The nanobody covers a largely helical face of sorting nexin-22 from Sauria. Charged and polar side chains mingle there with valine, glycine and tyrosine, bordered by strands and a loop.

Target sequence: MGGAGSPVFKVEVLYNGRKHAIEKRYSEFHALHKRIKKLCKVPDFPPKRVPNWMTKVLEQRRQGLEVYIQGVVYYNEELPKEVLDFLKLRHGYQDPKGSSLA

Starting nanobody: QVQLQESGGGLVQAGGSLRLSCAAAGRDLLPLMYGWFRQAPGKEREFVGTMLRFTGRTYYADSVKGRFIISRDNAKNTVYLQMNSLKPEDTAVYYCAAGLTFSIDSEGFQYWGQGTQVTVSS

Folding the sequences together gives this model.
Amino acid sequence: MGGAGSPVFKVEVLYNGRKHAIEKRYSEFHALHKRIKKLCKVPDFPPKRVPNWMTKVLEQRRQGLEVYIQGVVYYNEELPKEVLDFLKLRHGYQDPKGSSLA
Amino acid sequence: QVQLQESGGGLVQAGGSLRLSCAAAGRDLLPLMYGWFRQAPGKEREFVGTMLRFTGRTYYADSVKGRFIISRDNAKNTVYLQMNSLKPEDTAVYYCAAGLTFSIDSEGFQYWGQGTQVTVSS
């Protein structure tokens, strides 16, 4: 039930000297975290317990997710495929668009 | 592990300015953000502001917004708190903190300095 109407967070990640912007829901970040915490070094995942009826609260959550993903990129010399896919940085068959061209 | 050392505290008159410094030293992996907190006598430790290490983006408590400025010198691994238009209610021990995730709560910060006293007289 949840997820379809939940907010999308736009975050920027500095990777290899370039800024990359992505848009993902909190639950998508959390799903990524659960998959990669066994694969690489990850920061603590930001808590979801914040009153969410104010714009300021959503900005705080966005910043937490931004810090999280930046940490994943910073702490690891090599990133798991799951992270590269999440950041849209990998060409391959597993790309959601289904094309090596994408 | 990160080690933090604050300096620059002291006595200042209301309306004055003071700049705190926080020198960071540590292992190979440095924290993702820096923060400033303060604690007045008899009160809970209060969030003052934070800075994301990589982008430099800052976030401030409403009570200090527009008066306090966090900046950094990456070459010296030092974070600063410029405090302007100081008021007696800014009197507190100021703590530098470093963390692995964004937070405005002290519980989200893993590394702490010893604190530096700021006293604002009227």

All structures and outcomes here are computed, not measured. Numbering runs sequentially along each chain and follows no antibody scheme. Swapped residues belong to the nanobody, and their contact partners to the target. Each design is built on and compared with the incumbent, the best so far.

What do Leu29→Phe and Leu32→Val do in CDR1? The starting nanobody has no reliable placement on the target, so neither leucine has known partners. Predicted affinity is about unchanged. The placement stays uncertain, and the start remains the incumbent.

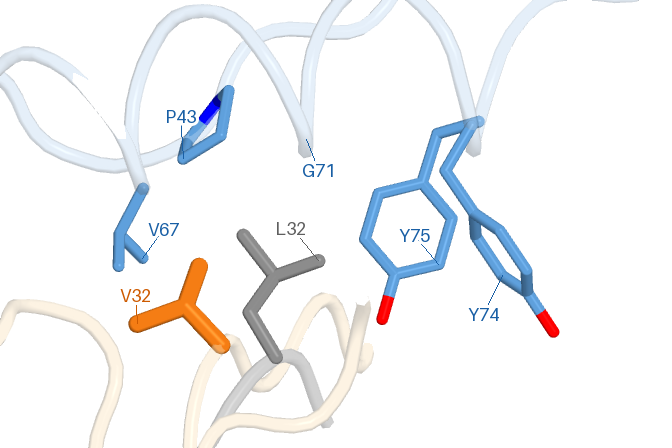
Leu32→Val near target Pro43, Val67, Gly71, Tyr74 and Tyr75, with the old side chain gray, the new one orange and target residues blue. The close-ups each come from a single predicted structure, whose polar contacts are dashed; the text counts only contacts that most of the models share.

How about Arg53→Asn in CDR2 with Leu100→Phe in CDR3? Again, the old contacts are unknown. The design ranks lower. It sheds a positive charge and adds a ring, but without a dependable structure neither can be blamed.

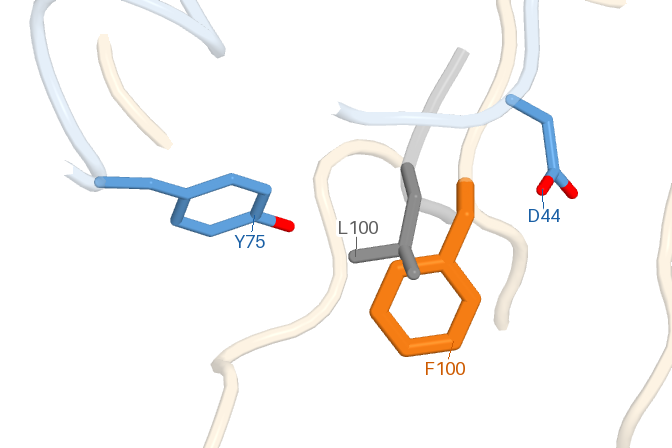
Leu100→Phe near target Asp44 and Tyr75.

What if the only swap is Leu100→Ile, at that same unplaced leucine? Predicted affinity rises, and this becomes the incumbent. The nanobody now has a credible position, with a backbone hydrogen bond between Ile100 and target Tyr75. Isoleucine branches closer to the backbone than leucine and may steady the loop.

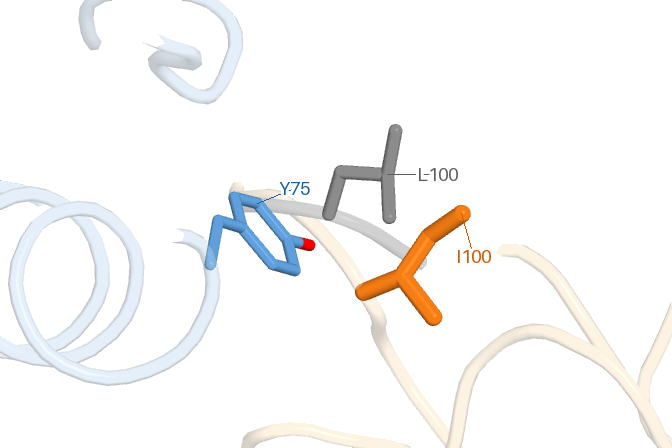
Leu100→Ile beside target Tyr75.

How does CDR2 take Thr50→Val and Leu52→Trp? Thr50 grazes target Gln63, and Leu52 rests against Glu66. The design is predicted to bind much more weakly. It cannot be placed reliably; tryptophan may crowd the helix, though the lost threonine hydroxyl could also matter.

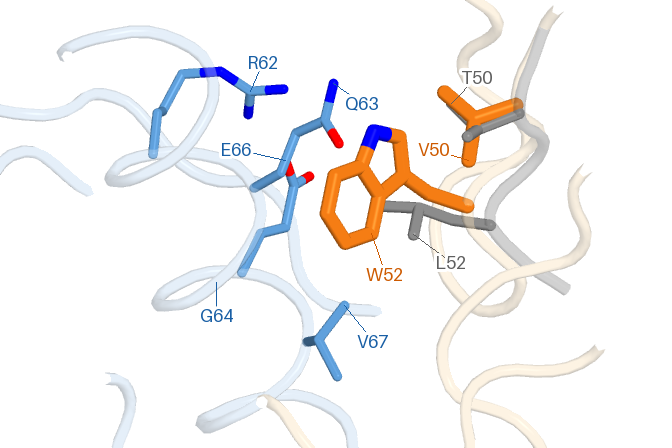
Leu52→Trp and Thr50→Val, laid onto the earlier pose, near target Gln63, Glu66 and Val67.

What comes of Leu32→Ser with Phe54→Gly? Leu32 sits against target Val67, Gln70, Gly71 and Tyr74, and Phe54 against Leu14, Gln70 and Tyr74. Predicted affinity falls. The placement becomes doubtful, plausibly because both swaps strip away nonpolar surface around target Tyr74.

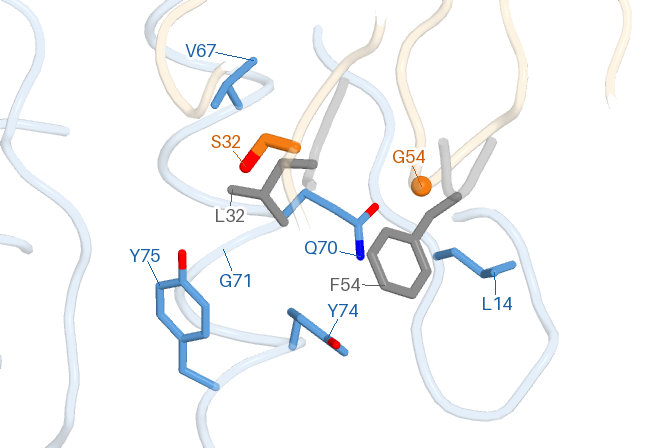
Leu32→Ser and Phe54→Gly, laid onto the earlier pose, near target Leu14, Val67, Gln70 and Tyr74.

What is the effect of Leu52→Ile and Arg57→Lys? Leu52 touches target Glu66, while Arg57 forms salt bridges with Glu12 and Glu66, close to the like-charged Arg62. The pair is expected to reduce affinity. No trustworthy arrangement emerges. Lysine keeps the charge but may span the glutamates less well than arginine's broad tip, although the isoleucine could be responsible instead.

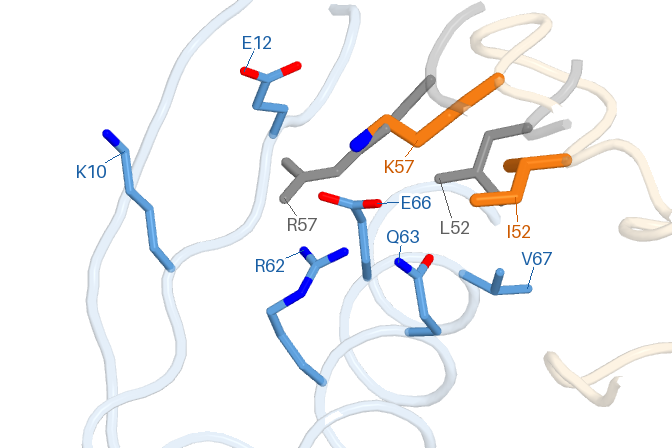
Arg57→Lys and Leu52→Ile near target Glu12, Arg62, Glu66 and Val67.

Where do Thr55→Tyr and Ile104→Phe lead? Thr55 lies against target Glu12 and Val13, with a backbone hydrogen bond to Lys19, and CDR3's Ile104 touches target Val50. The design ranks far lower. Its position is unresolved, and either new ring may be too bulky for its site.

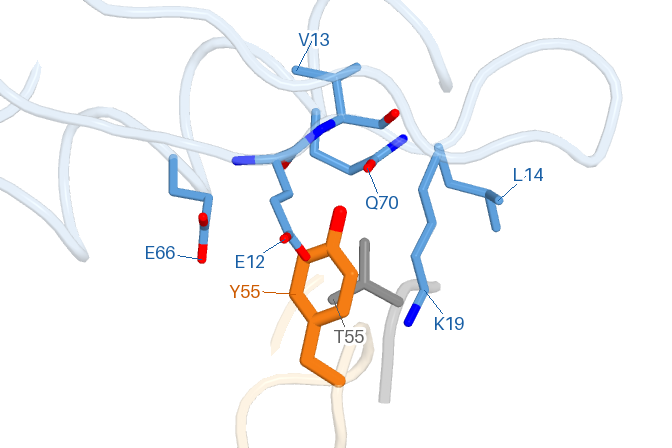
Thr55→Tyr near target Glu12, Val13, Lys19 and Glu66.

And Phe54→Tyr with Ile104→Val? Phe54 meets target Leu14, Gln70 and Tyr74, and Ile104 meets Val50. Predicted affinity falls sharply. Adding a hydroxyl and removing a carbon are small changes, and with no reliable structure the size of the loss goes unexplained.

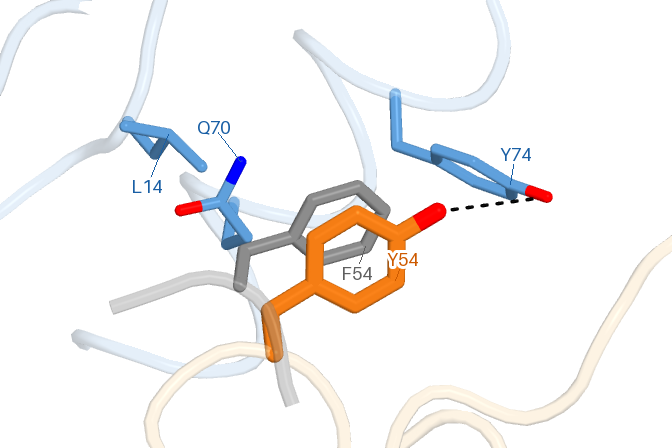
Phe54→Tyr near target Leu14, Gln70 and Tyr74.

What follows from Leu32→Phe and Thr101→Ile? Leu32 nestles by target Val67, Gly71 and Tyr74, while CDR3's Thr101 touches Asp44 and hydrogen-bonds to its backbone. The design is predicted to bind far more weakly. The placement is lost, perhaps because the ring overfills leucine's space or because isoleucine lacks the hydroxyl.

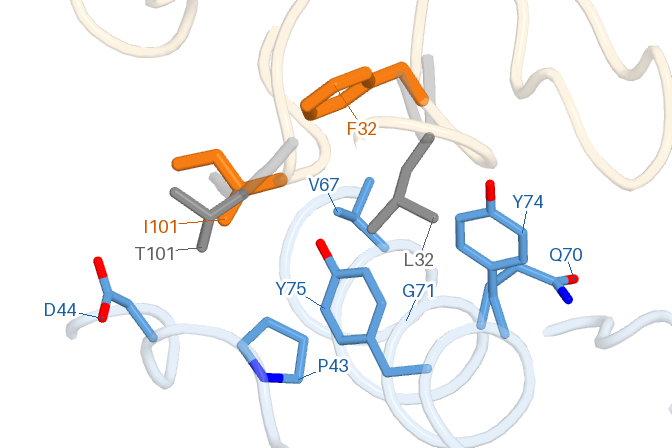
Leu32→Phe and Thr101→Ile, laid onto the earlier pose, near target Asp44, Val67, Gly71 and Tyr74.

How do Arg53→Ser and Tyr59→Lys fare in CDR2? Arg53 only brushes target Tyr74, and Tyr59 leans on target Glu59. The design ranks lower. Lysine might seem a natural partner for glutamate, but no dependable complex appears, so the cause stays open.

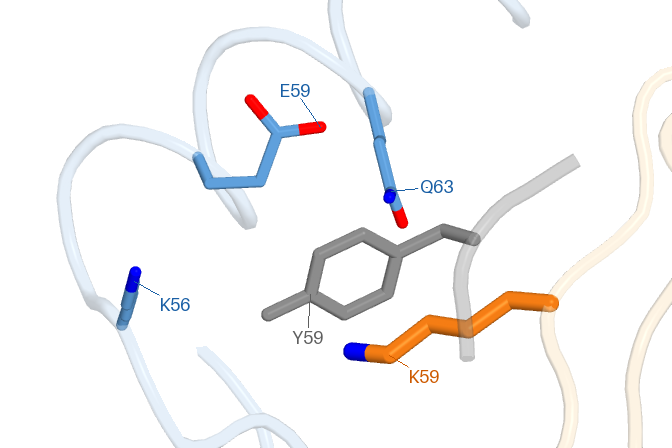
Tyr59→Lys near target Lys56, Glu59 and Gln63.

What about Leu52→Phe with Phe54→Asp? Leu52 contacts target Glu66, and Phe54 covers Leu14, Gln70 and Tyr74. This is expected to reduce affinity greatly. The model cannot settle on a position. A charge on a partly nonpolar patch is probably costly, and a ring at 52 may add crowding.

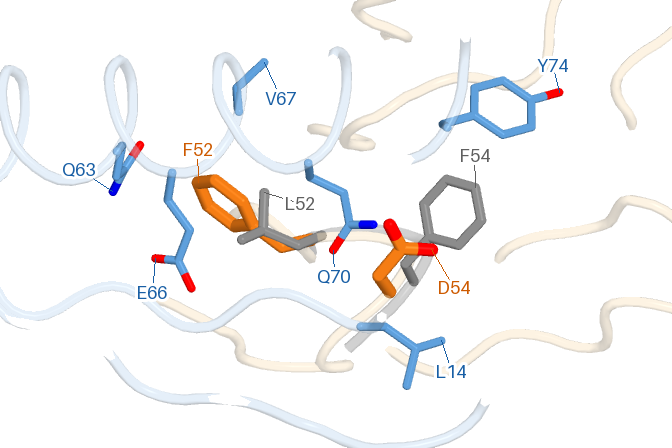
Phe54→Asp and Leu52→Phe, laid onto the earlier pose, near target Leu14, Glu66, Gln70 and Tyr74.

What happens with Tyr59→Val and Phe102→His? Tyr59 lies on target Glu59, and CDR3's Phe102 on Gln60 and Gly64. The design is predicted to bind more tightly, and both swaps carry forward. Val59 touches target Met54 and Glu59, while His102 only skims Asp44 and Tyr75. Binder Phe47 also reaches Met54 and Leu52 reaches Gln63, though Thr101 loses its hydrogen bond. The gain may come from this wider resettling and cannot be assigned to either swap.

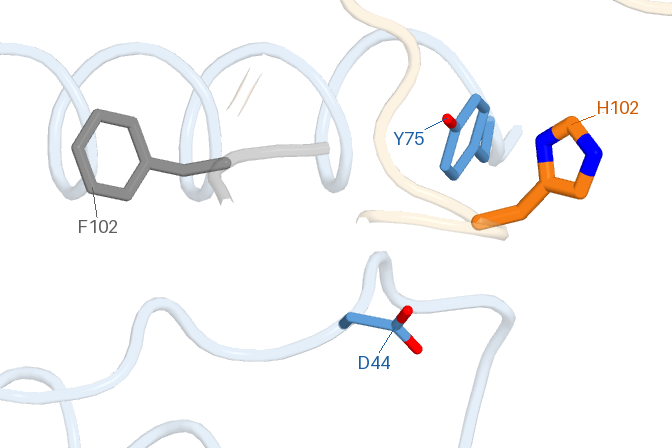
Phe102→His near target Asp44 and Tyr75, with the old binder laid onto the new pose.

How do Thr55→Leu and Gly108→Glu play out? Thr55 touches target Glu12 and Val13 and bonds through backbone to Lys19, while CDR3's Gly108 has no lasting partner. Predicted affinity falls steeply. No reliable placement remains; replacing a flexible glycine could disturb the loop even away from the interface.

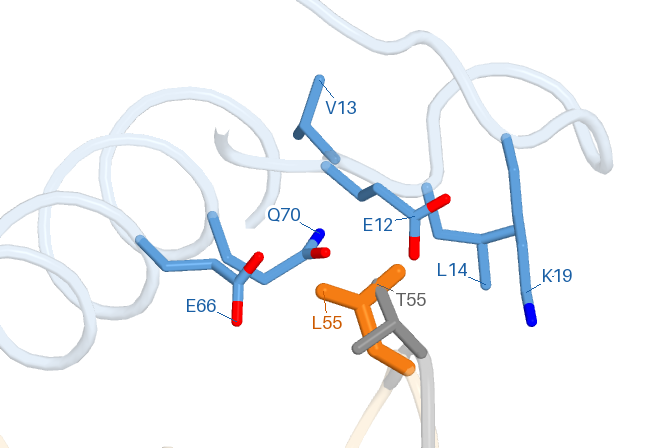
Thr55→Leu near target Glu12, Val13, Lys19 and Glu66.

What does Thr55→Leu do alone, replacing that same threonine beside Glu12, Val13 and Lys19? The design ranks lower, though less severely, which suggests Gly108→Glu added harm of its own. Leu55 touches target Glu12, Lys19 and Glu66, but the backbone bond is gone. Binder Thr50 also loses a hydrogen bond to Gln63, and Leu52 leaves Val67, so the larger side chain seems to unsettle this arrangement.

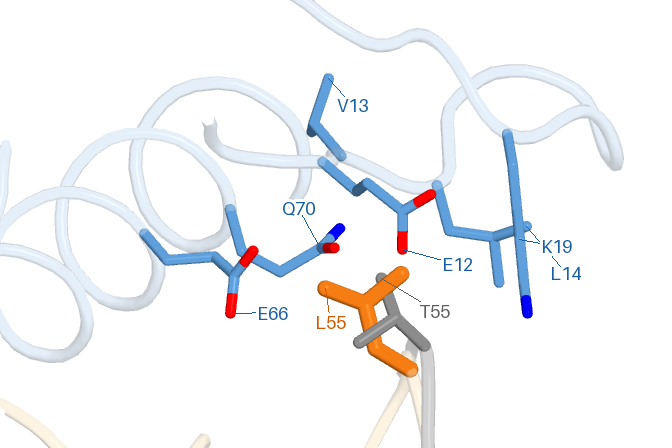
Thr55→Leu beside target Glu12, Lys19 and Glu66.

What results from Leu52→Thr together with the reversal Val59→Tyr? Leu52 lies along target Gln63, Glu66 and Val67, and Val59 against Met54 and Glu59. Predicted affinity rises, giving a new incumbent. The nanobody shifts: Thr52 keeps only Val67, and Tyr59 meets Gln60. Binder Leu29 and Leu30 gain backbone hydrogen bonds to target Tyr74 and Tyr75 respectively, while framework contacts with target Trp53 vanish. A smaller residue at 52 may permit this seating, but the swaps are not tested separately.

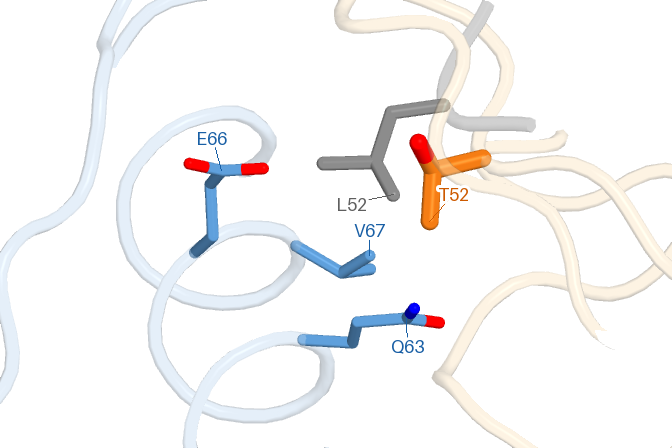
Leu52→Thr near target Gln63, Glu66 and Val67.

How does CDR3 respond to Thr101→Phe and His102→Phe? Thr101 grazes target Asp44 and Val67. His102 now lies along Gln60, Gln63, Gly64 and Val67, hydrogen-bonding to both glutamines. The design is predicted to bind much more weakly. Phe101 rests on Asp44, and Phe102 keeps histidine's neighbours but cannot form its hydrogen bonds, a likely source of the loss.

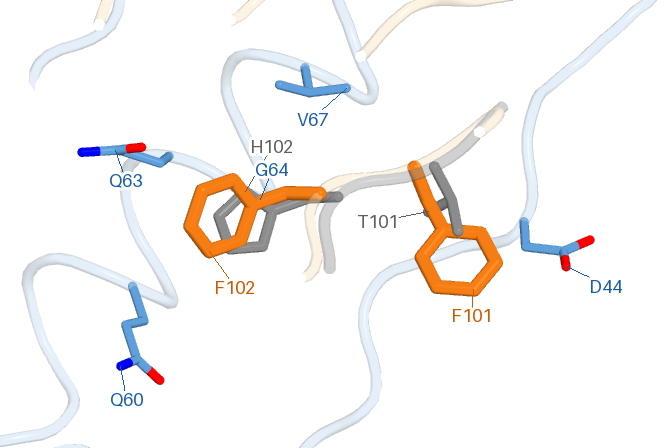
His102→Phe and Thr101→Phe near target Asp44, Gln60, Gln63, Gly64 and Val67.

What does Tyr59→Phe do, where the tyrosine rests on target Gln60? Predicted affinity falls markedly. Phe59 still touches Gln60, and binder Ile104 gains a contact with target Met54. The hydroxyl appears to matter in this seating, but the contacts do not show why.

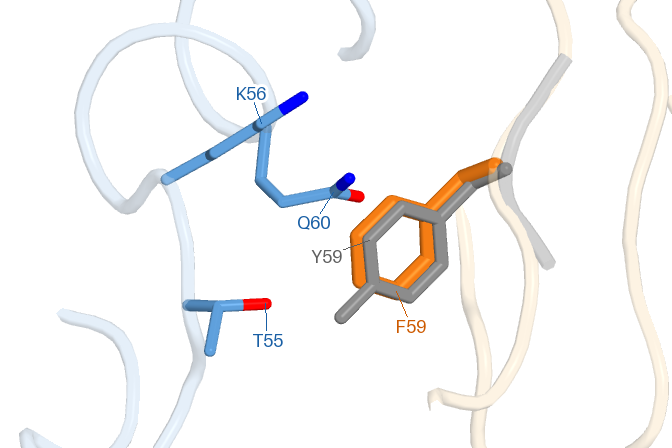
Tyr59→Phe near target Thr55, Lys56 and Gln60.

And if Arg53→Tyr accompanies Tyr59→Phe? Arg53 hydrogen-bonds to target Tyr74, and Tyr59 touches Gln60. This design also ranks far lower. Tyr53 finds no stable partner, and the nanobody shifts, bringing Phe59 to target Met54, Lys56 and Glu59. CDR1 loses its backbone bonds to Tyr74 and Tyr75, which new contacts at Gln63 and Val13 apparently do not offset. Since Tyr59→Phe is costly alone, the arginine's share is unclear.

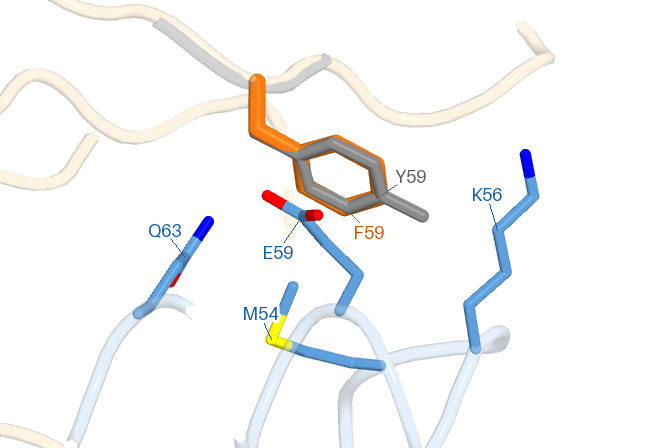
Tyr59→Phe near target Met54, Lys56 and Glu59, with the old binder laid onto the new pose.

What do Thr55→Leu and Thr101→Phe do together? Thr55 now touches target Glu12 and hydrogen-bonds to Glu66, while Thr101 skims Asp44 and Val67. The pair is expected to enhance affinity, and both are kept. Leu55 lies against Glu12 and Glu66, and Phe101 against Asp44. Each appeared in a lower-ranked design, but here His102 is retained and position 55 has no bond to Lys19 to lose. Added contact area may explain the gain, though neither swap earns the credit alone.

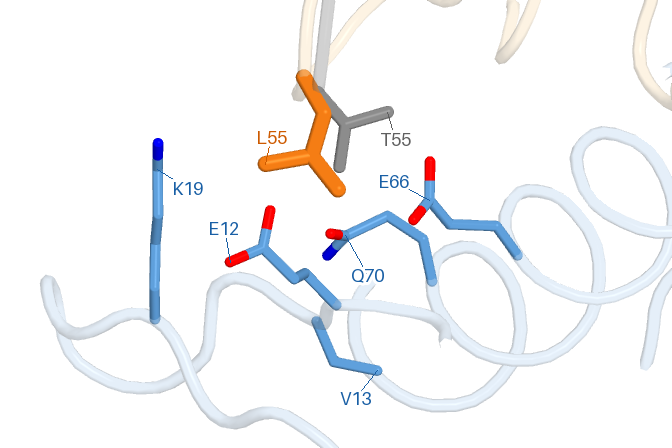
Thr55→Leu near target Glu12, Lys19 and Glu66.

This last design is the overall best. It ranks far above the start, has a confidently predicted interface, and carries Leu52→Thr, Thr55→Leu, Leu100→Ile, Thr101→Phe and Phe102→His.

Final nanobody: QVQLQESGGGLVQAGGSLRLSCAAAGRDLLPLMYGWFRQAPGKEREFVGTMTRFLGRTYYADSVKGRFIISRDNAKNTVYLQMNSLKPEDTAVYYCAAGIFHSIDSEGFQYWGQGTQVTVSS

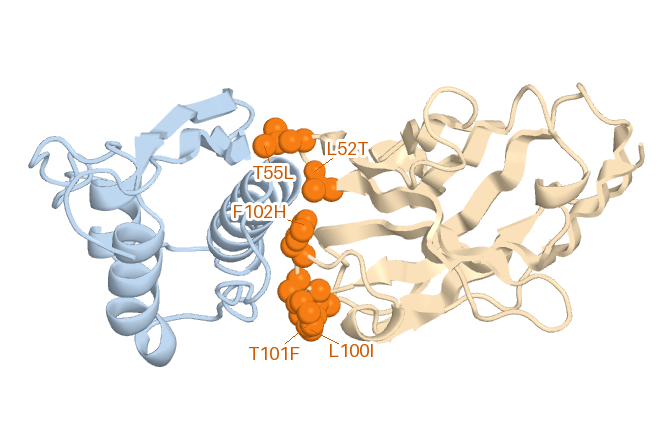
The whole final complex, with the target pale blue, the binder pale orange and side chains that differ from the start as orange spheres.

What does this target want from a binder? The predictions favor nonpolar cover for the patch around its Val67, Gly71, Tyr74 and Tyr75, supplied by binder Leu30, Leu32, Met33 and Phe54, with a compact Thr52 against Val67. They favor polar partners around that patch: binder Arg53 hydrogen-bonding to target Tyr74, Arg57 bridging Glu12 and Glu66, framework Asp62 pairing with Lys56, and His102 hydrogen-bonding to Gln60. Isoleucine at binder position 100 and tyrosine over phenylalanine at 59 have the clearest support, since each is tested alone. Leu55 and Phe101 are favored as a pair in the final seating.

The predictions disfavor large rings at binder position 52, replacing Leu32 or Phe54, losing the polar ring at 102 once it reaches the glutamines, and glutamate at 108. Most of these warnings come from paired swaps, and a side chain that ranks poorly in one seating may be favored in another.